# Side-chain changes in an antibody Fv against a PadR family regulator

The helical site on this PadR family transcriptional regulator, from a Mycoplasmatota bacterium, mixes exposed leucines and isoleucines with acidic and basic side chains. An antibody Fv must cover the nonpolar surface without leaving the neighbouring charges unpaired.

Target sequence: MDTQFKKGVVEVCVLNELKKEDTYGYKLVKSLSLVLEIGESTIYTMLRKLTNDGNLEVYEREGTDGPRRKYYSLTGIGNKRLLILIDEWELFSTKVNNLIGGLENE

Starting Fv: VH: QVQLVQSGAEVRKPGASVTVSCKTSGYTFADHPMVWVRQAPGQGLEWMGVIFRTKTLTYFAQKFKGRVTLTRDTSTSTVFMELSSLRSDDTAIYYCARVRKSDDPELDPLTLDFWGQGTLVTVSS VL: DIVMTQSPLSLPVTPGEAASISCRSSQSLQQGDGPALLDWYLQKPGQSPQLLIYLASNRFTGVPHRFSGSGSGTEFTLKISRVEAEDVGVYYCMQSLELITFGQGTKVEIK

The two are predicted to dock like this:
């Protein structure tokens, strides 16, 4: 799979996971890297971009048994971005599926 | 030329529901989200919610969550707003407004470039 | 939630006079390194609102050049260089960085 093709959807996936719950970078990066089969550095770069753009905020939390970790939280700005990206993805994927799924059999 | 034409004025009793339609023309309906805004007598503008381009993707201001439903019918290029469990303080003019298409994919403005004429909903005992 | 505060709330003007309306947000309206997501609308008496300025400073199609918008971050201004009778009405700023919030409105009247 072309890595550039996958990068186009990393943003919406990151935002969507953080809508479900706040989480720390290592956990999020590992889970998305596995599911999307994409490099961890791509996901870290996206987390940095989204934080700089105000879509995410970072806070530290002391774990009961673990080290202090940087948690990511979806902001109201990020929630709006997520809604827009879901809308864009659904329209784009429908168009692509119509183009490639309309096979002439027989 | 872009037009948003809303349904006529409505009178309701408290506890009832109302549906306002917003029929569009002069543009590709499926390319633009729609926002709903209301204005109580003598008051400012209040955002209610947005329906996006895809089927039922919606988001509402917290004040209206659970009472407002937005739907769209692509075959008639029409958006519908239903407000339930009406109260007297829901008396207002209700507007539909089209979201302008963004020129920059990294920007997410919800600029409202064309508005319907407004629909007066009166809720009285 | 982003709070939008307009001043003044009422602005009587003489025709031909300049007018200036301020809008302040509780947080920066810049999206990333890009422009502020701040729009201005005019609601003339008995009419629906109409778009004047989008992204802080861009005039919408057909809007006269006497209207100009400026500002960034948390402070924004709408100016009318020479007010005309048709400019009376209520002016609203609106942020769309965090969904949508309107200012309270500024009523411009001829006097």
């Amino acid at each position: 799979m072309d890595t550039q093709f996958k990068k186009g959807v990393v943003e919406v996936c990151v935002l969507n996971e953080l809508k479900k719950e706040d989480t720390y970078g290592y956990k999020l990066v590992k889970s998305l890297s596995l599911v999307l089969e994409i490099g961890e550095s791509t996901i870290y770069t996206m987390l940095r971009k989204l934080t700089n753009d105000g879509n995410l905020e970072v806070y530290e939390r002391e774990g009961t048994d673990g080290p202090r970790r940087k948690y990511y939280s979806l902001t109201g700005i990020g929630n709006k971005r997520l809604l827009i990206l879901i809308d864009e993805w659904e329209l784009f994927s429908t168009k692509v599926n119509n183009l490639i799924g309309g096979l002439e059999n027989e | 030329q872009v037009q948003l034409v809303q349904s006529g004025a409505e009178v309701r009793k408290p506890g009832a529901s109302v549906t306002v339609s917003c029929k569009t023309s002069g543009y590709t309906f499926a390319d633009h989200p729609m926002v709903w805004v209301r204005q109580a007598p003598g008051q400012g503008l209040e955002w209610m919610g947005v329906i996006f381009r895809t089927k039922t993707l919606t988001y509402f201001a917290q004040k209206f969550k659970g009472r407002v439903t937005l739907t769209r019918d692509t075959s008639t290029s029409t958006v519908f707003m239903e407000l339930s469990s009406l109260r007297s303080d829901d008396t207002a003019i209700y507007y539909c407004a089209r979201v302008r298409k963004s020129d920059d994919p990294e920007l997410d403005p919800l600029t409202l470039d064309f508005w319907g004429q407004g629909t007066l909903v009166t809720v009285s005992s | 939630d982003i709070v939008m505060t307009q001043s003044p709330l009422s602005l009587p003007v003489t025709p031909g006079e300049a007018a200036s309306i301020s809008c302040r947000s509780s947080q920066s309206l810049q999206q990333g390194d890009g422009p502020a997501l701040l729009d201005w609308y005019l609601q003339k008496p008995g009419q629906s609102p109409q778009l004047l300025i989008y992204l802080a400073s861009n005039r919408f199609t057909g809007v006269p050049h006497r209207f100009s918008g400026s500002g960034s971050g948390t402070e924004f201004t709408l100016k009318i260089s020479r007010v005309e009778a048709e400019d009376v009405g209520v002016y609203y700023c609106m942020q769309s960085l965090e969904l949508i919030t309107f200012g309270q409105g500024t009523k411009v009247e001829i006097k």

All structures and effects on binding are computed, reflecting a prediction model's judgement of the interface rather than any measurement. Numbering is sequential along each chain, and binder residues are marked VH or VL. Each variant is compared with the parent sequence, the best design up to that point.

## 1. VH L57R + VH D108Y

VH L57R + VH D108Y is predicted to be strongly deleterious. In the parent, VH L57 lies against target L83, I86 and D87, while VH D108 forms a salt bridge with target R81. The variant cannot be placed reliably, so its contacts are unknown. Adding charge beside nonpolar residues and removing an ion pair could both contribute.

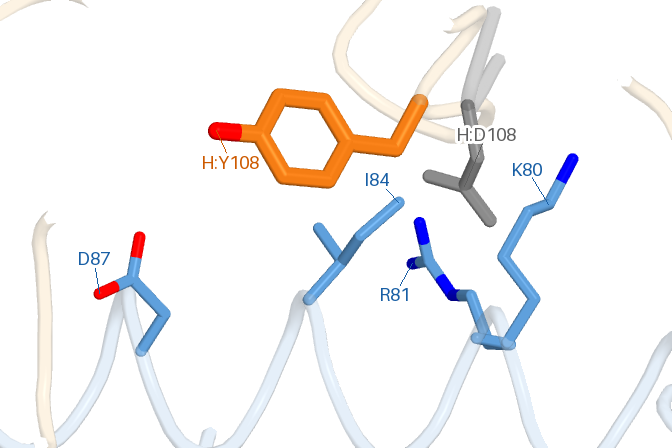
VH D108Y near target K80, R81, I84 and D87, overlaid on the parent's pose, with the old side chain gray, the new one orange and target residues blue. Dashes in these pictures mark polar contacts in a single prediction; the discussion ignores those that don't recur across predictions.

## 2. VH R53K + VH E106R

With VH R53K + VH E106R, the modelled interface deteriorates. VH K53 keeps the backbone hydrogen bond to target D87 and the packing on D87 and L91, but lacks arginine's salt bridge. VH R106 gives up the salt bridge to target K49 and only grazes R81. Two lost ion pairs plausibly explain the decline.

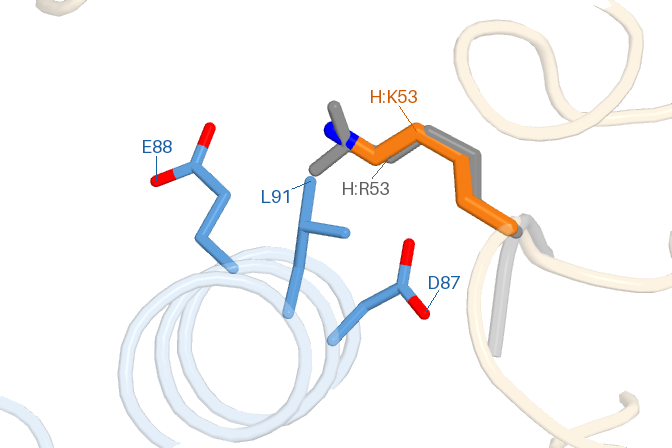
VH R53K with target D87, E88 and L91.

## 3. VH F52N + VH D108F

VH F52N + VH D108F is predicted to diminish binding. VH F52 covers target L83, I84 and D87; asparagine adds a hydrogen bond to D87 but misses I84. VH F108 retains the backbone hydrogen bond to target K80 and touches I84, but loses the R81 salt bridge. Small gains nearby, such as VH V50 meeting target L83, apparently do not compensate.

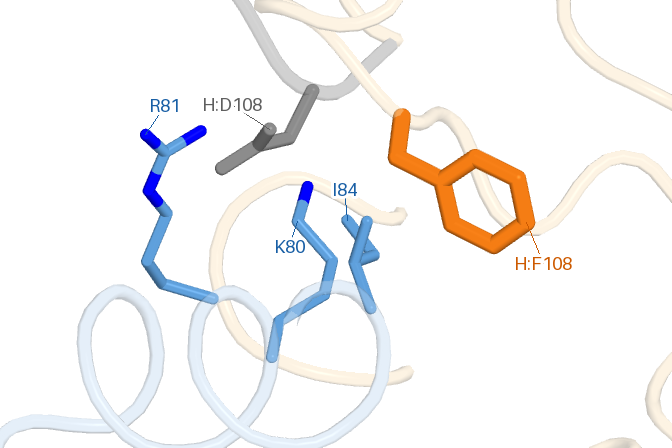
VH D108F with target K80, R81 and I84.

## 4. VH D108V + VH L110D

The VH D108V + VH L110D variant is less likely to bind, by the model. Valine cannot pair with target R81. VH D110 replaces leucine's packing on target K80 with a salt bridge, while VL L97 loses its backbone hydrogen bond to that lysine. The new ion pair seems not to make up for these losses.

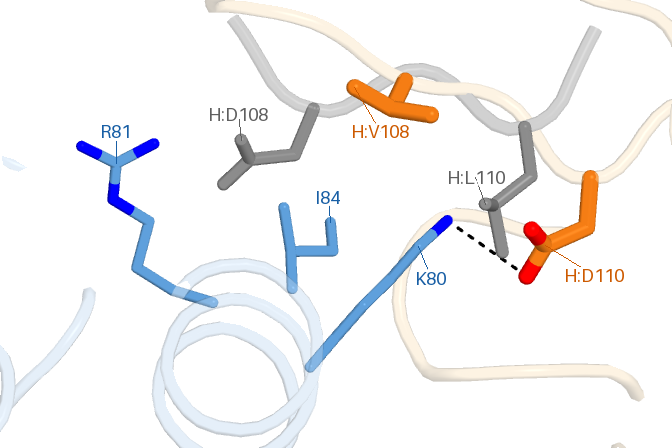
VH D108V + VH L110D with target K80, R81 and I84.

## 5. VH F52P + VL G32A

After VH F52P + VL G32A, the modelled interface deteriorates sharply, leaving no dependable pose. VL G32 only brushes target D53 in the parent. The likelier cause is therefore VH P52, which removes the ring covering target L83 and I84 and may distort CDR-H2.

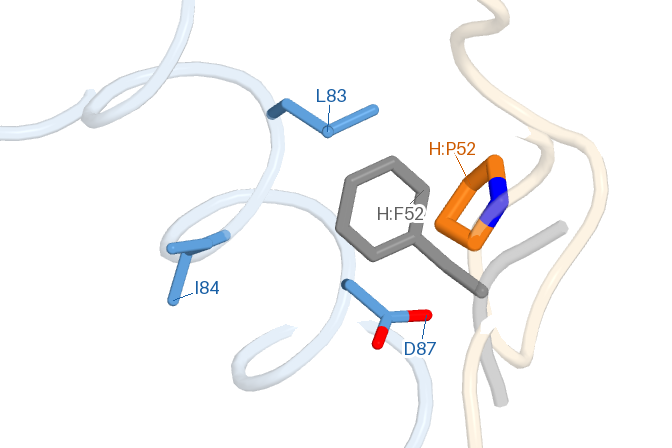
VH F52P with target L83, I84 and D87.

## 6. VL G32H + VL L37F

VL G32H + VL L37F is predicted to be neutral. VL H32 skims target N52 and D53, and VL F37, like the leucine, scarcely reaches target K80. VL Q31 gains a hydrogen bond to the backbone of target D53, without evident benefit. Both changed positions appear peripheral, and the parent is retained.

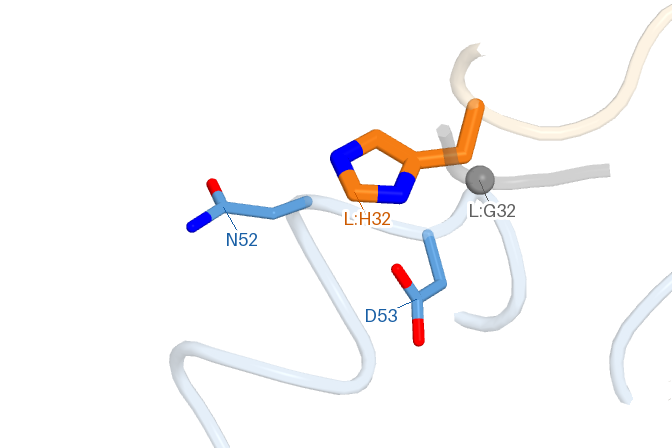
VL G32H with target N52 and D53.

## 7. VH F52L + VH Y59W

VH F52L + VH Y59W leaves predicted binding about the same. VH L52 still meets target L83 and D87, though not I84. VH W59 stays on target L83 but loses tyrosine's hydrogen bond and packing with N79. Large hydrophobic side chains may suffice at both positions. Neither change is kept.

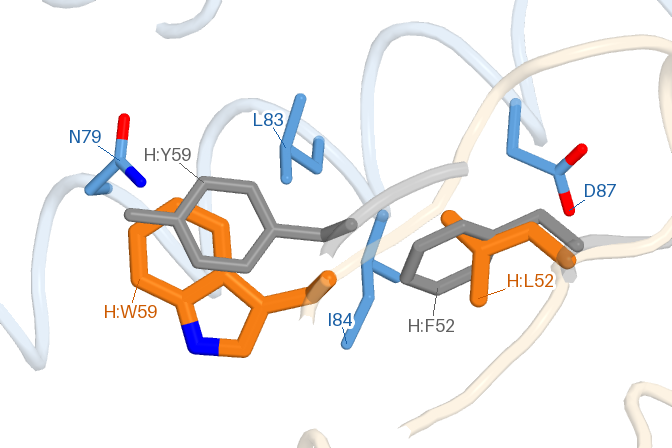
VH F52L + VH Y59W with target N79, L83, I84 and D87.

## 8. VH T54R + VL G32S

The model rates VH T54R + VL G32S as less likely to bind. VH R54 keeps the backbone hydrogen bond to target D87, but loses threonine's side-chain hydrogen bond and packing there, and forms no salt bridge. VL S32 remains marginal to target D53, which suggests that the missing threonine hydroxyl matters more.

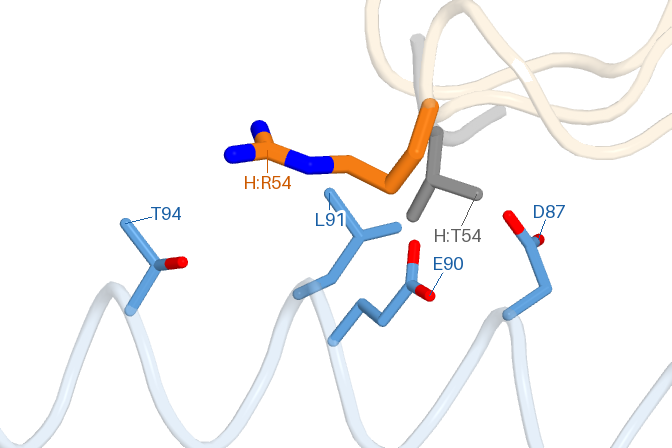
VH T54R with target D87, E90, L91 and T94.

## 9. VH F52Y + VH Y59R

VH F52Y + VH Y59R is predicted to diminish binding severely. Both parent rings rest on target L83, and the variant introduces a hydroxyl and a charge there. Polar groups may suit this patch poorly, but without a trustworthy pose the cause remains uncertain.

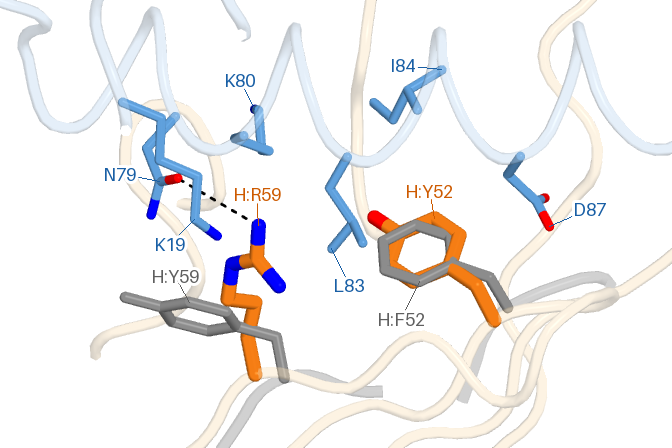
VH F52Y + VH Y59R with target K19, N79, K80, L83, I84 and D87.

## 10. VH F52R + VL E98Y

For VH F52R + VL E98Y, the predicted effect is strongly deleterious, and the complex is not modelled with confidence. Arginine could in principle pair with target D87, but would bring charge against L83 and I84. Tyrosine may also crowd target G76, where VL E98 packs.

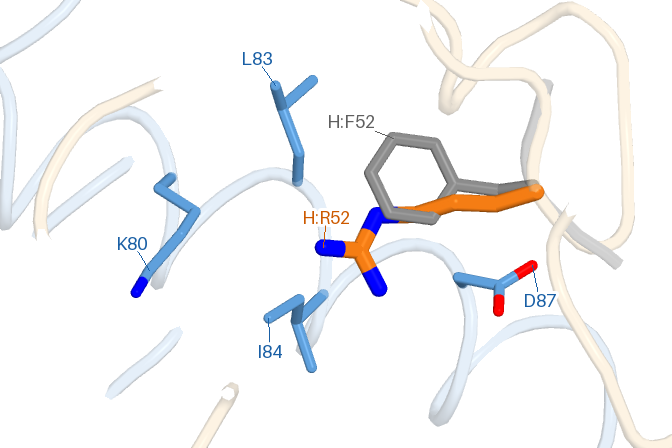
VH F52R near target K80, L83, I84 and D87, overlaid on the parent's pose.

## 11. VH D108N + VL I100V

VH D108N + VL I100V is predicted to be deleterious. VH N108 preserves the backbone bond to target K80, but offers R81 a hydrogen bond in place of the salt bridge and no longer packs on either. Neither residue at VL 100 makes steady target contact. Because asparagine nearly matches aspartate in shape, the result points to the charge, in line with variants 1, 3 and 4.

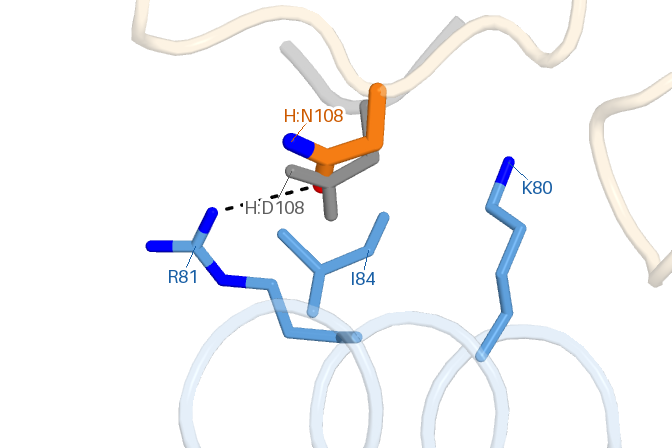
VH D108N with target K80, R81 and I84.

## 12. VH F52D + VH Y59N

The modelled interface deteriorates greatly with VH F52D + VH Y59N, and no reliable pose emerges. Two small polar side chains replace the rings on target L83. This probably uncovers the nonpolar patch, and VH D52 may also repel target D87.

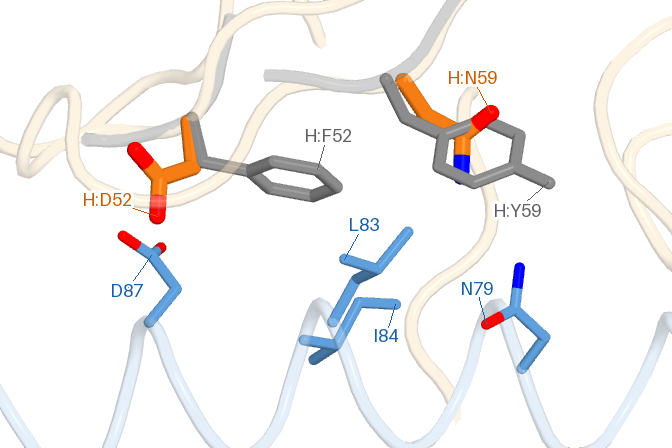
VH F52D + VH Y59N near target N79, L83, I84 and D87, overlaid on the parent's pose.

## 13. VH P33F + VL L97H

VH P33F + VL L97H is predicted to boost binding. VH P33 has no steady target contact, whereas phenylalanine packs on target I84 and D87. VL H97 reproduces leucine's packing on target I77 and its backbone hydrogen bond to K80. The added aromatic contact is a plausible explanation, although it is not tested alone. Both changes enter the parent sequence.

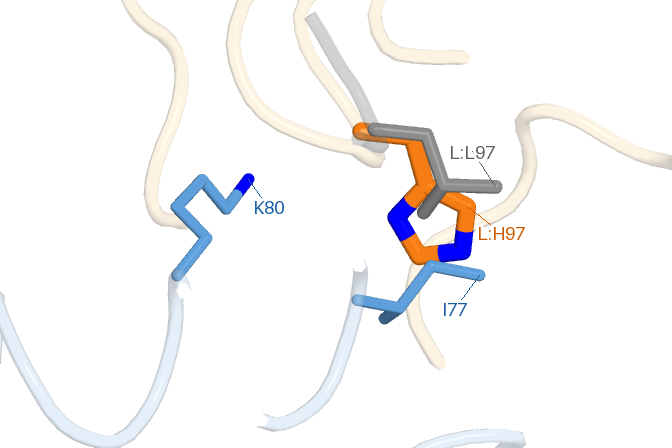
VL L97H with target I77 and K80.

## 14. VL S96D + VL L99F

With VL S96D + VL L99F, the modelled interface improves. VL D96 keeps the backbone hydrogen bond to target K80, and VL F99 packs on that lysine as leucine does, while VH Y59 loses its packing on target N79. These contacts do not explain the gain, though an acid and a broad ring could both suit a nearby lysine. Both changes carry forward.

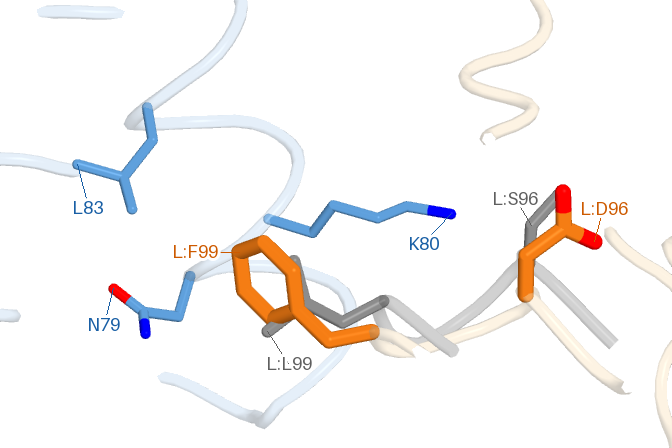
VL S96D + VL L99F with target N79, K80 and L83.

## 15. VH S102T + VL H97L

VH S102T + VL H97L is predicted to be beneficial. Neither serine nor threonine at VH 102 contacts the target steadily. The restored VL L97 makes the same contacts as histidine, and VL F99 now also reaches target N79. Leucine may fit target I77 better, or threonine may shape CDR-H3; the effects are not separated. Both changes are kept.

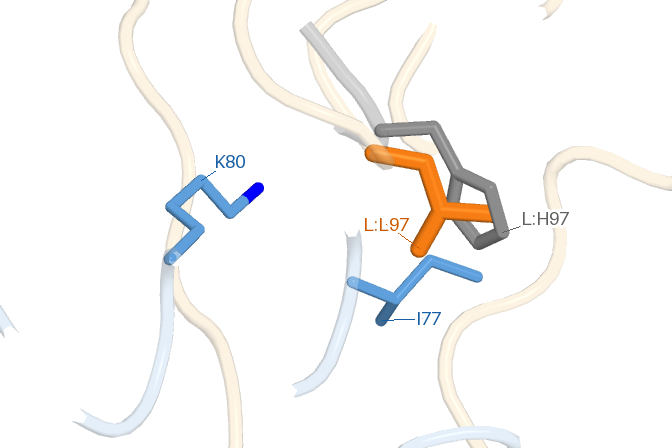
VL H97L with target I77 and K80.

## The resulting design and what the target wants

Variant 15 is the best design overall. It differs from the start by VH P33F + VH S102T + VL S96D + VL L99F, has a confidently modelled interface and is far more likely to bind, by the model.

Final Fv: VH: QVQLVQSGAEVRKPGASVTVSCKTSGYTFADHFMVWVRQAPGQGLEWMGVIFRTKTLTYFAQKFKGRVTLTRDTSTSTVFMELSSLRSDDTAIYYCARVRKTDDPELDPLTLDFWGQGTLVTVSS VL: DIVMTQSPLSLPVTPGEAASISCRSSQSLQQGDGPALLDWYLQKPGQSPQLLIYLASNRFTGVPHRFSGSGSGTEFTLKISRVEAEDVGVYYCMQDLEFITFGQGTKVEIK

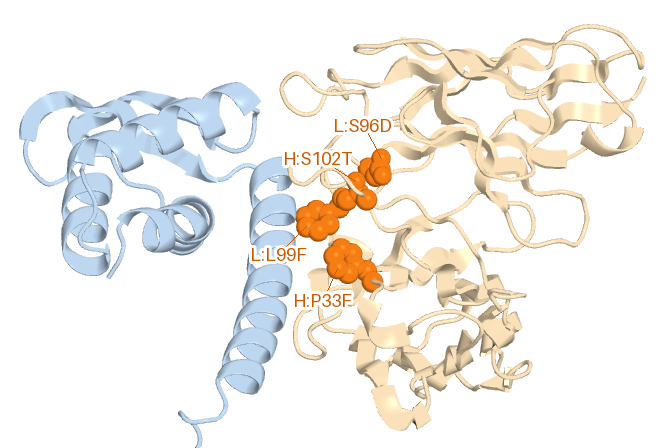
The whole final complex, with the target pale blue, the binder pale orange and side chains that differ from the start as orange spheres.

The predictions favor hydrophobic cover for target L83, I84 and I86, supplied by VH F33, F52, L57 and Y59 and by VL F99. Leucine at VH 52 and tryptophan at VH 59 are tolerated together. Around this patch, they favor VH R53 and the VH T54 hydroxyl at target D87, an acid at VH 108 for target R81, and probably VH E106 for target K49. Target K80 is held by backbone hydrogen bonds from VH D108, VL D96 and VL L97, with nonpolar packing from VH L110 and VL F99.

Although changes are only tested in pairs, the predictions argue against polar residues or proline at VH 52, charged or small polar residues at VH 59, and removing the charge at VH 108. Added bulk at VL 32 and VL 37 brings no predicted gain.